Scientist: The target is a predicted DNA-binding protein from Deinococcus, possibly a single domain of it: MMTELPKLGTPARHALSELGITCLEDLTRFSRAQIGNLHGVGPRTMSLLQAALSARGLSFQTAEAQVNAAKAKKAERNKP

The starting nanobody, numbered sequentially like the target, is: QVQLVESGGGLVQAGGSLRLSCAASGFTVSDHFMGWYRQAPGKQRELVAAIFEDGRTNYADFVKGRFTISRGNAKNTVYLQMNSLSVEDTAVYYCATLGPDPRTGRNVLYWGQGTQVTVSS

Predicted structure:
């Protein structure tokens, strides 16, 4: 089950849709920095997304979680 | 340098299958968002399938059950297995990854050259 994204301006909708982000849950796959640094995504959009995520008990992926996932993938790839 | 090279396109009859490959260099595919996109003549480029850093996938509504995105980490390659193809699937297929623009630090999509898929009835 997926939660609709909040209403966003056209540039932000375009930027998110290019990454396959169609629902609020998809945002949890990306860090705050990854989304906030997209062309077309400004501070107002980030505030709306953070508020929507928080309201559902969701969050952007943390930098630590991304580093740990990358380490796990590299260990798996390098397995003898 | 980030490079993406698509292959595996071609002519196939409706109902047939194709497997597209996207060979990547300059980065590790399992550490990055990877997406397959398509653009039919006169239409805008649209997402087909995505695979995220954690391995979870997302598909456009029109795909449902017919295509599968996957990655071969040992070969640094992302695949799109396309089954039950129809004429509406005719398009140039591109792979892309998200990464920082070294000039600005802003995240942009890096694109391959594309591979043509043509489905005949």
């Amino acid at each position: 089950m997926m939660t609709e994204l909040p209403k966003l301006g056209t540039p932000a909708r375009h930027a998110l849709s290019e990454l396959g982000i169609t629902c609020l849950e998809d945002l949890t796959r990306f860090s705050r920095a990854q989304i906030g640094n997209l062309h077309g995504v400004g501070p107002r959009t980030m505030s709306l997304l953070q508020a929507a995520l928080s309201a559902r008990g969701l969050s952007f992926q943390t930098a630590e979680a991304q580093v740990n996932a990358a380490k796990a993938k590299k260990a798996e790839r390098n397995k003898p | 340098q980030v490079q993406l090279v698509e292959s595996g396109g071609g002519l196939v009859q409706a109902g047939g299958s194709l497997r597209l490959s996207c060979a990547a260099s300059g980065f590790t595919v399992s550490d990055h968002f990877m997406g397959w996109y398509r653009q039919a003549p006169g239409k805008q480029r649209e997402l087909v399938a995505a695979i995220f850093e954690d391995g979870r996938t997302n598909y456009a509504d029109f795909v449902k059950g017919r295509f599968t995105i996957s990655r071969g980490n040992a070969k640094n390659t992302v695949y799109l297995q396309m089954n039950s193809l129809s004429v509406e699937d005719t398009a140039v297929y591109y792979c892309a990854t998200l990464g920082p623009d070294p000039r600005t630090g802003r995240n942009v999509l890096y694109w391959g050259q594309g591979t043509q898929v043509t489905v005949s009835s």

Colleague: All structures and effects here come from computation, not from experiment.

Scientist: Is Thr28→Trp, in the binder's CDR1, bad news for binding?

Colleague: No, the predicted news is neutral. Thr28 has no steady contact with the target. Tryptophan reaches the target's Arg77, but the added contact brings no clear benefit, so the starting design remains the incumbent.

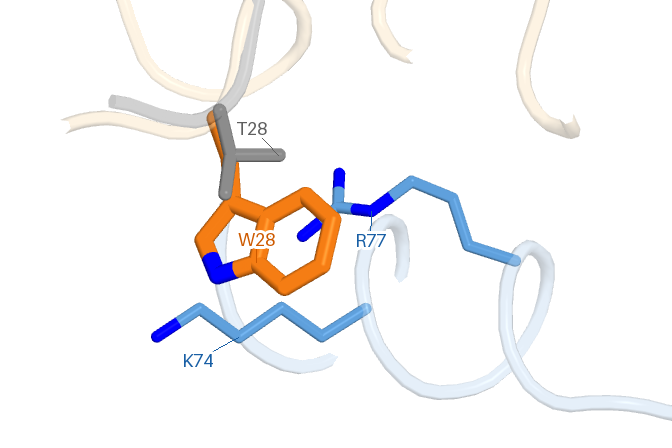
Thr28→Trp beside target Lys74 and Arg77, with the old side chain gray, the new one orange and target residues blue. Throughout, dashed lines are the polar contacts of just the one model drawn; the text goes by what most predictions agree on, which may be fewer bonds.

Scientist: How does Phe52→Leu, in CDR2, change affinity for the target?

Colleague: Predicted affinity is about unchanged. Leucine lies against target Arg29 and Phe30, as phenylalanine does. Binder Asp54 gains a hydrogen bond to target Gln61, and binder Val108 meets target His39, while hydrogen bonds from binder Asn58 to target Asp26 and from binder Asn107 to the target's Gln34 backbone disappear. These changes may cancel out. Phe52 stays.

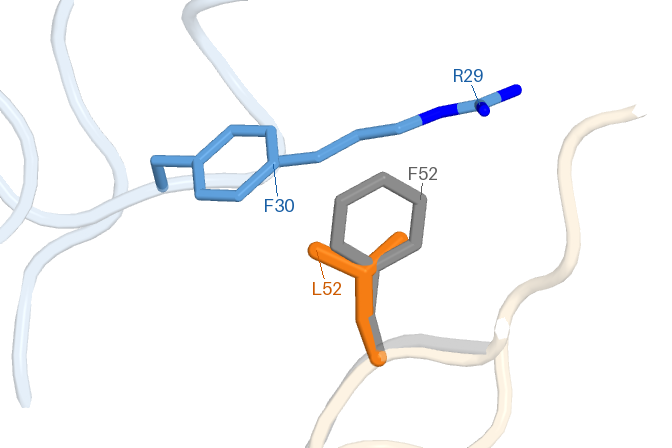
Phe52→Leu with target Arg29 and Phe30, the old binder laid onto the new pose.

Scientist: Is the binder worse than the incumbent after Leu109→Ala in CDR3?

Colleague: Yes, it is expected to bind worse, so leucine stays. Leu109 rests against target Glu18, and with alanine the binder cannot be placed reliably. Leucine probably covers the nonpolar stem of that glutamate, which a methyl group is too short to do.

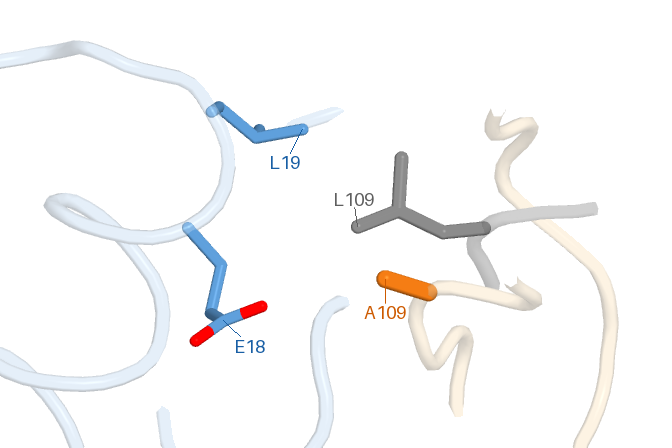
Leu109→Ala beside target Glu18 and Leu19.

Scientist: Does the CDR1 mutant Phe33→Arg lose or gain affinity relative to the incumbent?

Colleague: It loses predicted affinity and is dropped. Phe33 sits on a hydrophobic patch formed by target Leu19 and Phe30. The mutant has no dependable bound structure, but a charged side chain is plausibly a poor match for that surface.

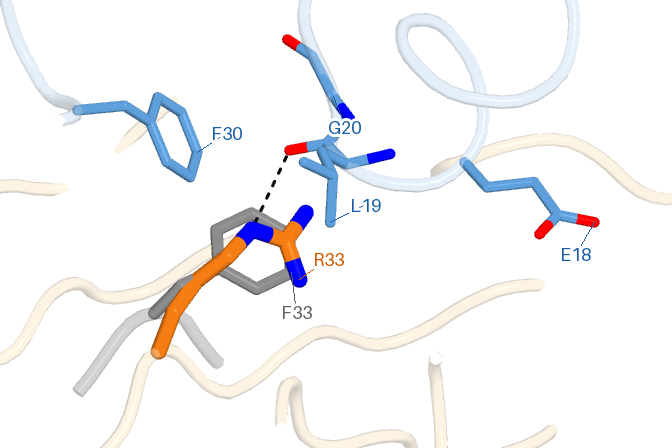
Phe33→Arg with target Glu18, Leu19, Gly20 and Phe30.

Scientist: Hypothetically, would Thr28→Ser make binding worse or better?

Colleague: Neither, as modelled. Serine, like threonine, makes no lasting contact with the target, so the missing methyl group probably has little to contribute. The incumbent stands.

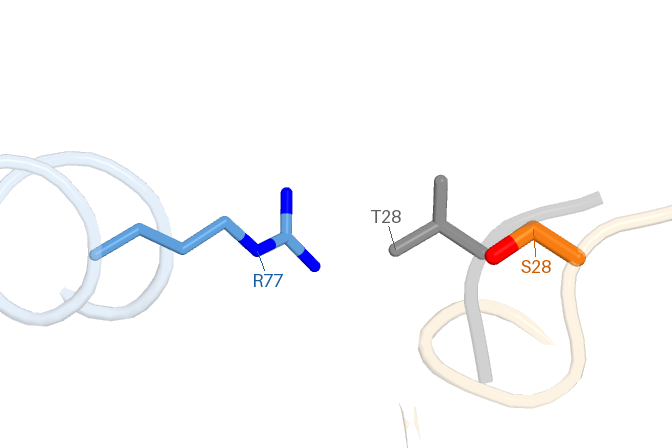
Thr28→Ser shown with target Arg77.

Scientist: Is Arg106→Asn, in CDR3, bad news for binding?

Colleague: No, the computed effect is neutral. Arginine leans on target Asn37, whereas asparagine leans on target His39. One contact seems to substitute for the other, and the edit is not kept.

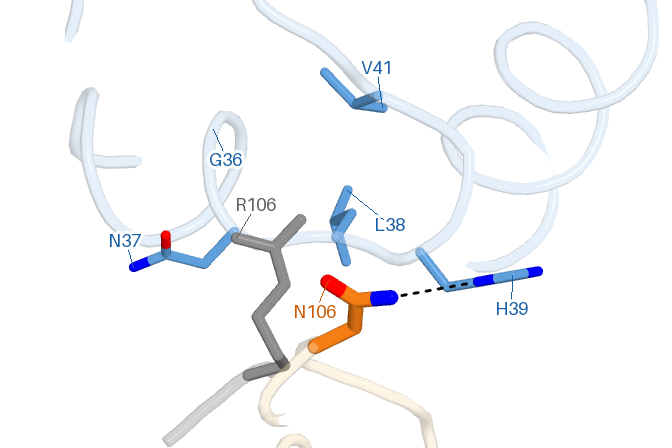
Arg106→Asn with target Gly36, Asn37, Leu38, His39 and Val41.

Scientist: How does Phe33→Pro change affinity?

Colleague: It is predicted to lower it, so Phe33 stays. The ring that covers target Leu19 and Phe30 is gone, and how the mutant would sit on the target is uncertain. Proline is probably too short to span the patch, and it may also distort the binder's backbone.

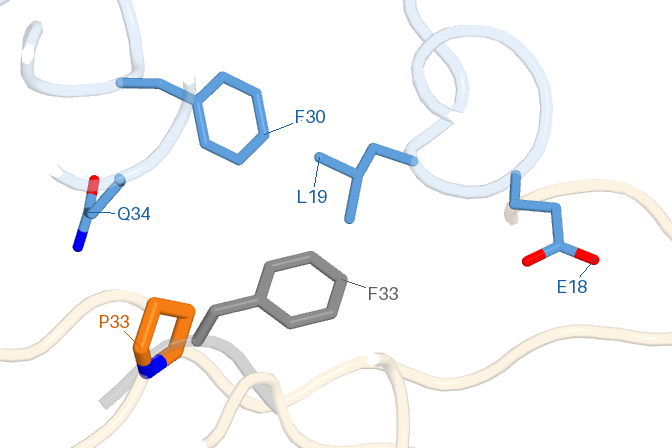
Phe33→Pro with target Glu18, Leu19, Phe30 and Gln34.

Scientist: Is the binder worse than the incumbent after Arg56→Gly in CDR2?

Colleague: No, it is expected to bind better. Binder Arg56 lies against target Arg29, putting two positive charges close together. Glycine only grazes Arg29, so relief from repulsion seems to outweigh the lost packing. This mutant becomes the incumbent.

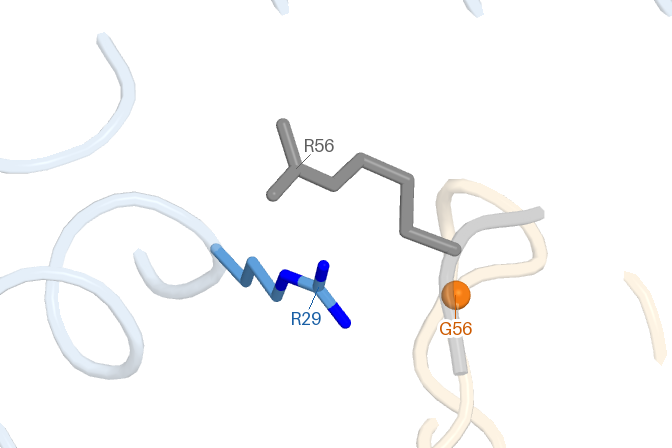
Arg56→Gly beside target Arg29.

Scientist: Does Ala50→Tyr, also in CDR2, lose or gain affinity?

Colleague: It loses a great deal of predicted affinity and is dropped. Ala50 makes only glancing contact with target Leu19, and the tyrosine mutant gives no trustworthy bound arrangement. The likely reading is that there is too little room here for a large ring.

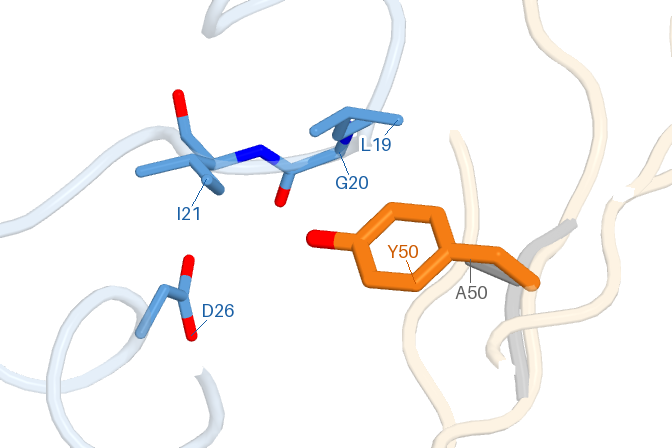
Ala50→Tyr with target Leu19, Gly20, Ile21 and Asp26, the mutant laid onto the earlier design's pose.

Scientist: Would Gly56→Ala make binding worse or better?

Colleague: Better, by prediction. Where glycine hardly reaches target Arg29, alanine's methyl group settles against it, apparently restoring packing without the original charge conflict. A hydrogen bond from binder Arg106 to the target's Val41 backbone is lost, yet the Ala56 mutant takes over as the incumbent.

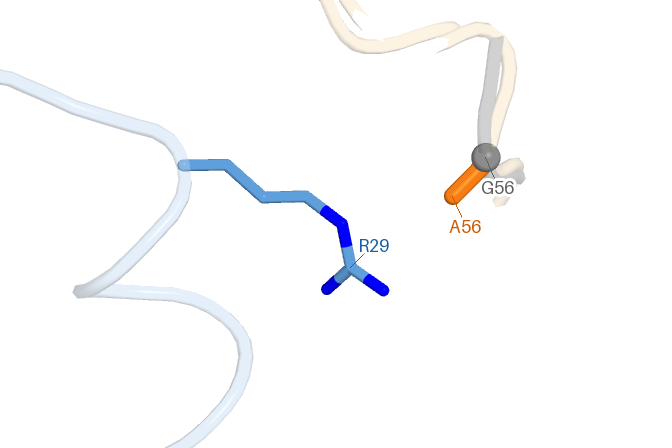
Gly56→Ala beside target Arg29.

Scientist: Is Phe33→Asp bad news for binding?

Colleague: Yes, predicted binding suffers badly, and the edit is discarded. No reliable complex emerges. Putting a carboxylate where the ring meets target Leu19 and Phe30 would probably both sacrifice hydrophobic contact and strip water from a charge that has no partner.

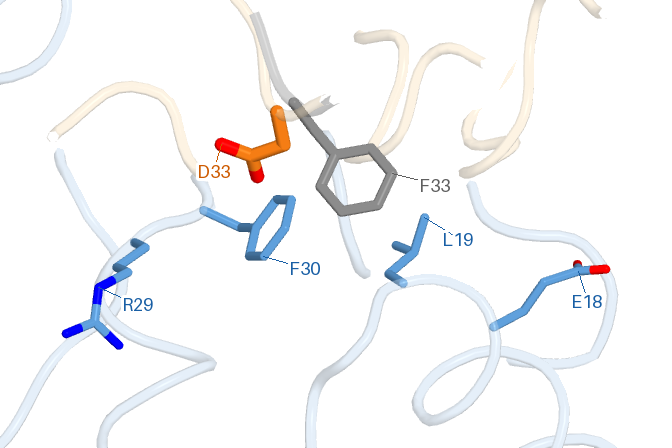
Phe33→Asp with target Glu18, Leu19, Arg29 and Phe30, the mutant laid onto the earlier design's pose.

Scientist: How does Asn107→Tyr, in CDR3, change affinity?

Colleague: It raises predicted affinity greatly. Asn107 hydrogen-bonds to the backbone of target Gln34, rests against target Asn37 and shares a backbone-to-backbone hydrogen bond with that same Asn37. Tyrosine keeps the last of these and lies against Ala33 and Gln34 on the target's helix. Binder Leu98 now meets target Gln34 too.

Binder Ser30 loses a hydrogen bond to target Arg77, and binder Ala56 loses its packing against target Arg29, but covering the helix with a broad ring seems to more than compensate. The new incumbent carries Ala56 and Tyr107.

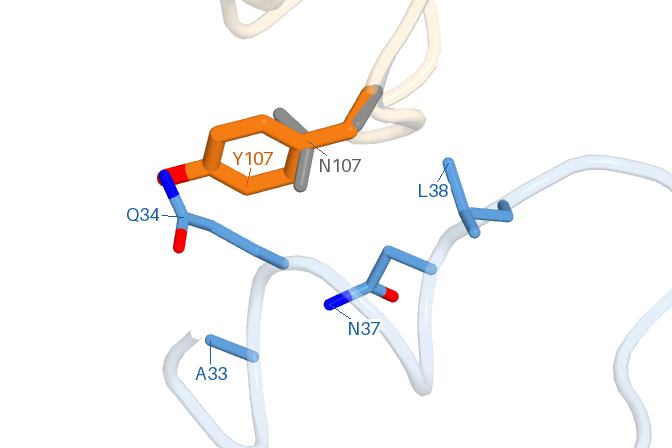
Asn107→Tyr with target Ala33, Gln34, Asn37 and Leu38.

Scientist: Is the binder worse than that incumbent after Tyr107→Ile?

Colleague: Yes, it is expected to bind far worse. Isoleucine keeps the backbone hydrogen bond with target Asn37 and touches target Gln34, Asn37 and Leu38. However, it gives up target Ala33, and binder Leu98 comes away from Gln34. Being hydrophobic is apparently not enough, and the reach and flat shape of tyrosine may be what matter. Tyr107 stays.

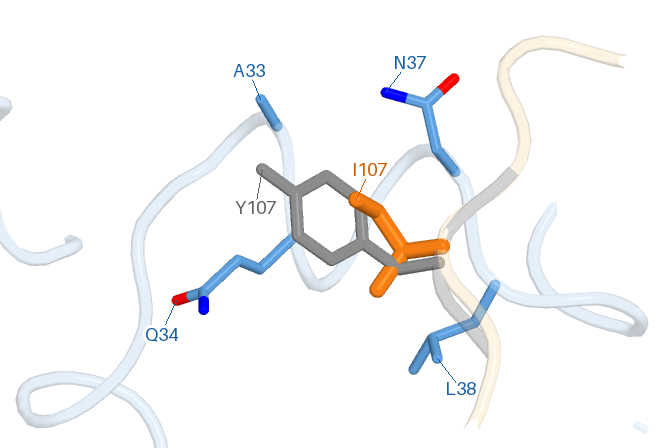
Tyr107→Ile with target Ala33, Gln34, Asn37 and Leu38.

Scientist: Does Ala50→Ser lose or gain affinity relative to the incumbent?

Colleague: It loses heavily in the predictions, so alanine stays. Both side chains just brush target Leu19 and Gly20, so the contacts do not explain the drop. One possibility is that a hydroxyl group is costly to bury in a tight space without a hydrogen-bond partner.

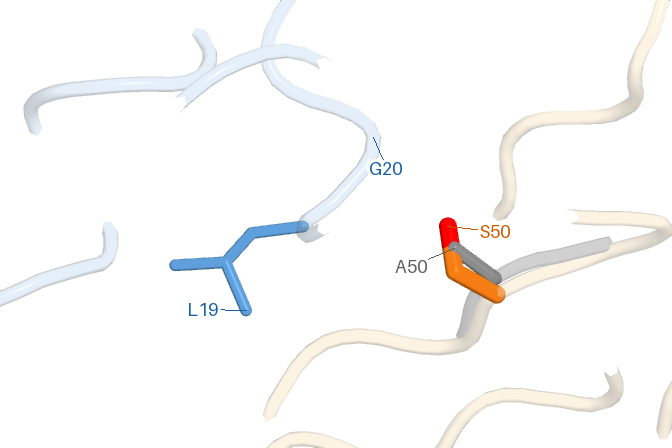
Ala50→Ser beside target Leu19 and Gly20.

Scientist: Hypothetically, would Glu53→Gln in CDR2 make binding worse or better?

Colleague: Neither, as computed. Both residues hydrogen-bond through their backbone to target Lys73. Glutamine adds hydrogen bonds to target Gln61 and the target's Arg29 backbone, and binder Asp31 gains contact with target Ala70. The new bonds may merely replace bonds to water. The incumbent keeps Glu53.

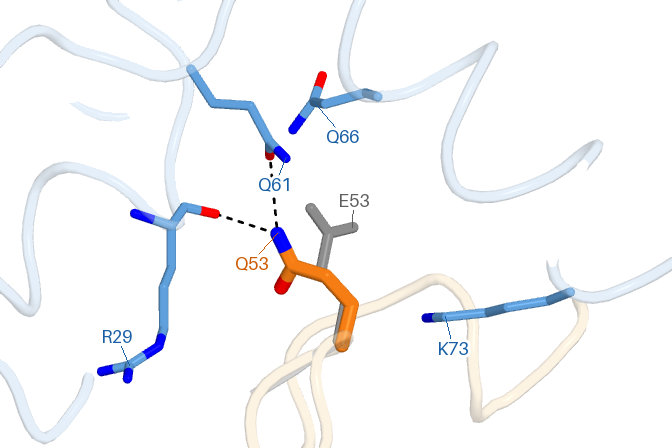
Glu53→Gln with target Arg29, Gln61, Gln66 and Lys73.

Scientist: Is Asp54→Asn, next along CDR2, bad news for binding?

Colleague: Yes, modelled binding falls sharply. Asp54 lies against target Arg29 and forms a salt bridge with it. Asparagine is nearly the same size but neutral, and it only skims target Arg29 and Lys73. That points to the negative charge as the important feature, and Asp54 is retained.

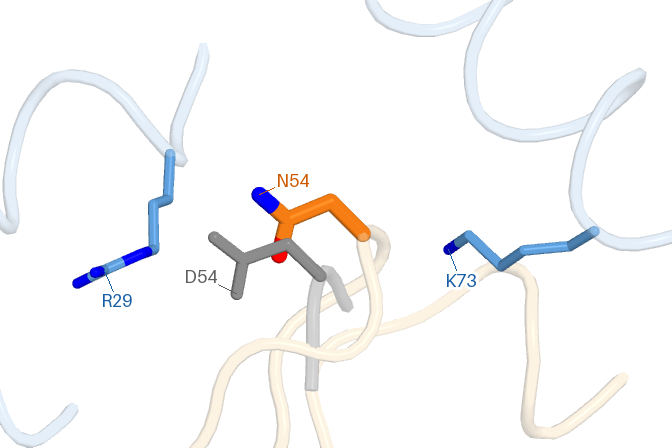
Asp54→Asn with target Arg29 and Lys73.

Scientist: How does Phe33→Trp change affinity?

Colleague: It lowers predicted affinity by a lot. Tryptophan still covers target Leu19 and Phe30, and adds a hydrogen bond to the Leu19 backbone. Binder Ala56 regains its packing against target Arg29, while binder Leu98 loses target Gln34. Those contacts hardly account for so large a loss, though the bigger ring may disturb the surrounding fit. Phe33 stays.

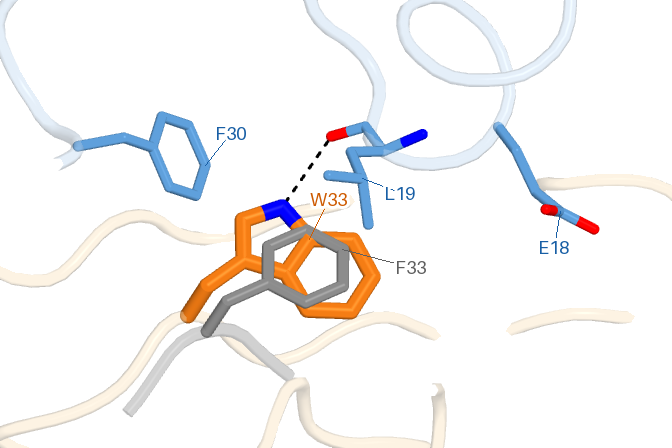
Phe33→Trp with target Glu18, Leu19 and Phe30.

Scientist: With Ala56 and Tyr107 in place, is the binder worse than the incumbent after Phe52→Leu?

Colleague: Yes, it is expected to bind far worse, and the edit is dropped. Leucine again keeps contact with target Arg29 and Phe30. But binder Asp54 loses its packing against Arg29, and hydrogen bonds vanish between the binder's Ser30 backbone and target Lys73, and between binder Asn58 and target Asp26.

In exchange, binder Glu53 hydrogen-bonds to target Gln34, binder Arg106 hydrogen-bonds to the target's Gly36 backbone, and binder Leu98 meets target Leu38. Since the same edit is neutral in the starting design, the incumbent's fit may depend more on this ring. Tolerance in one background need not carry over to another.

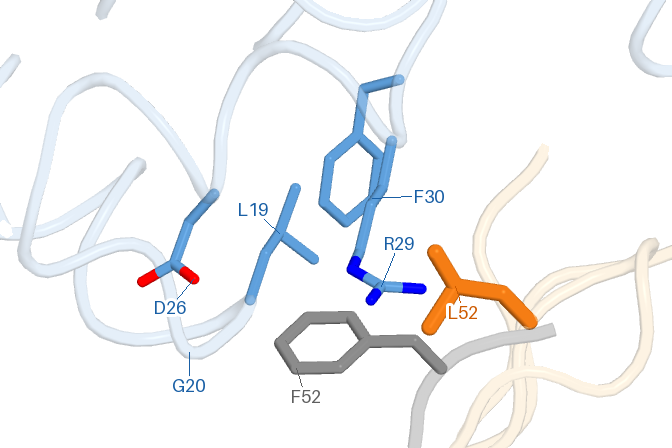
Phe52→Leu with target Leu19, Gly20, Asp26, Arg29 and Phe30.

Scientist: Which design is best overall?

Colleague: The one that differs from the start by Arg56→Ala/Asn107→Tyr. It is predicted to bind far better than the starting design, and its interface is modelled with confidence. Its sequence is: QVQLVESGGGLVQAGGSLRLSCAASGFTVSDHFMGWYRQAPGKQRELVAAIFEDGATNYADFVKGRFTISRGNAKNTVYLQMNSLSVEDTAVYYCATLGPDPRTGRYVLYWGQGTQVTVSS

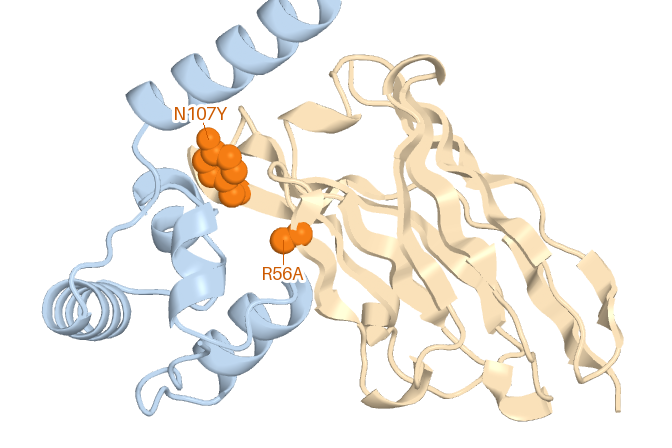
The whole final complex, with the target pale blue, the binder pale orange and the side chains of Arg56→Ala/Asn107→Tyr as orange spheres.

Scientist: What does this target want from a binder?

Colleague: The predictions favor well-fitted aromatic rings at three binder positions: Phe33 on target Leu19 and Phe30, Phe52 on target Arg29 and Phe30, and Tyr107 on target Ala33 and Gln34. Around target Arg29, they favor a negative charge at binder position 54 and a small, neutral residue at 56, with alanine ahead of glycine. They also favor keeping binder Ala50 beside target Leu19 and binder Leu109 against target Glu18. Binder Tyr37 and Asn58 add hydrogen bonds, Asp31 a salt bridge and Leu98 packing, though no mutant tests them directly.

The predictions argue against arginine at binder position 56, a bulky or polar residue at 50, and trading the rings at 52 or 107 for branched aliphatic side chains in the final design. At binder position 33, charged residues, proline and even tryptophan all fall short of phenylalanine. Extra contacts alone do not reliably improve predicted binding, and matching size, shape and charge appears to count for more.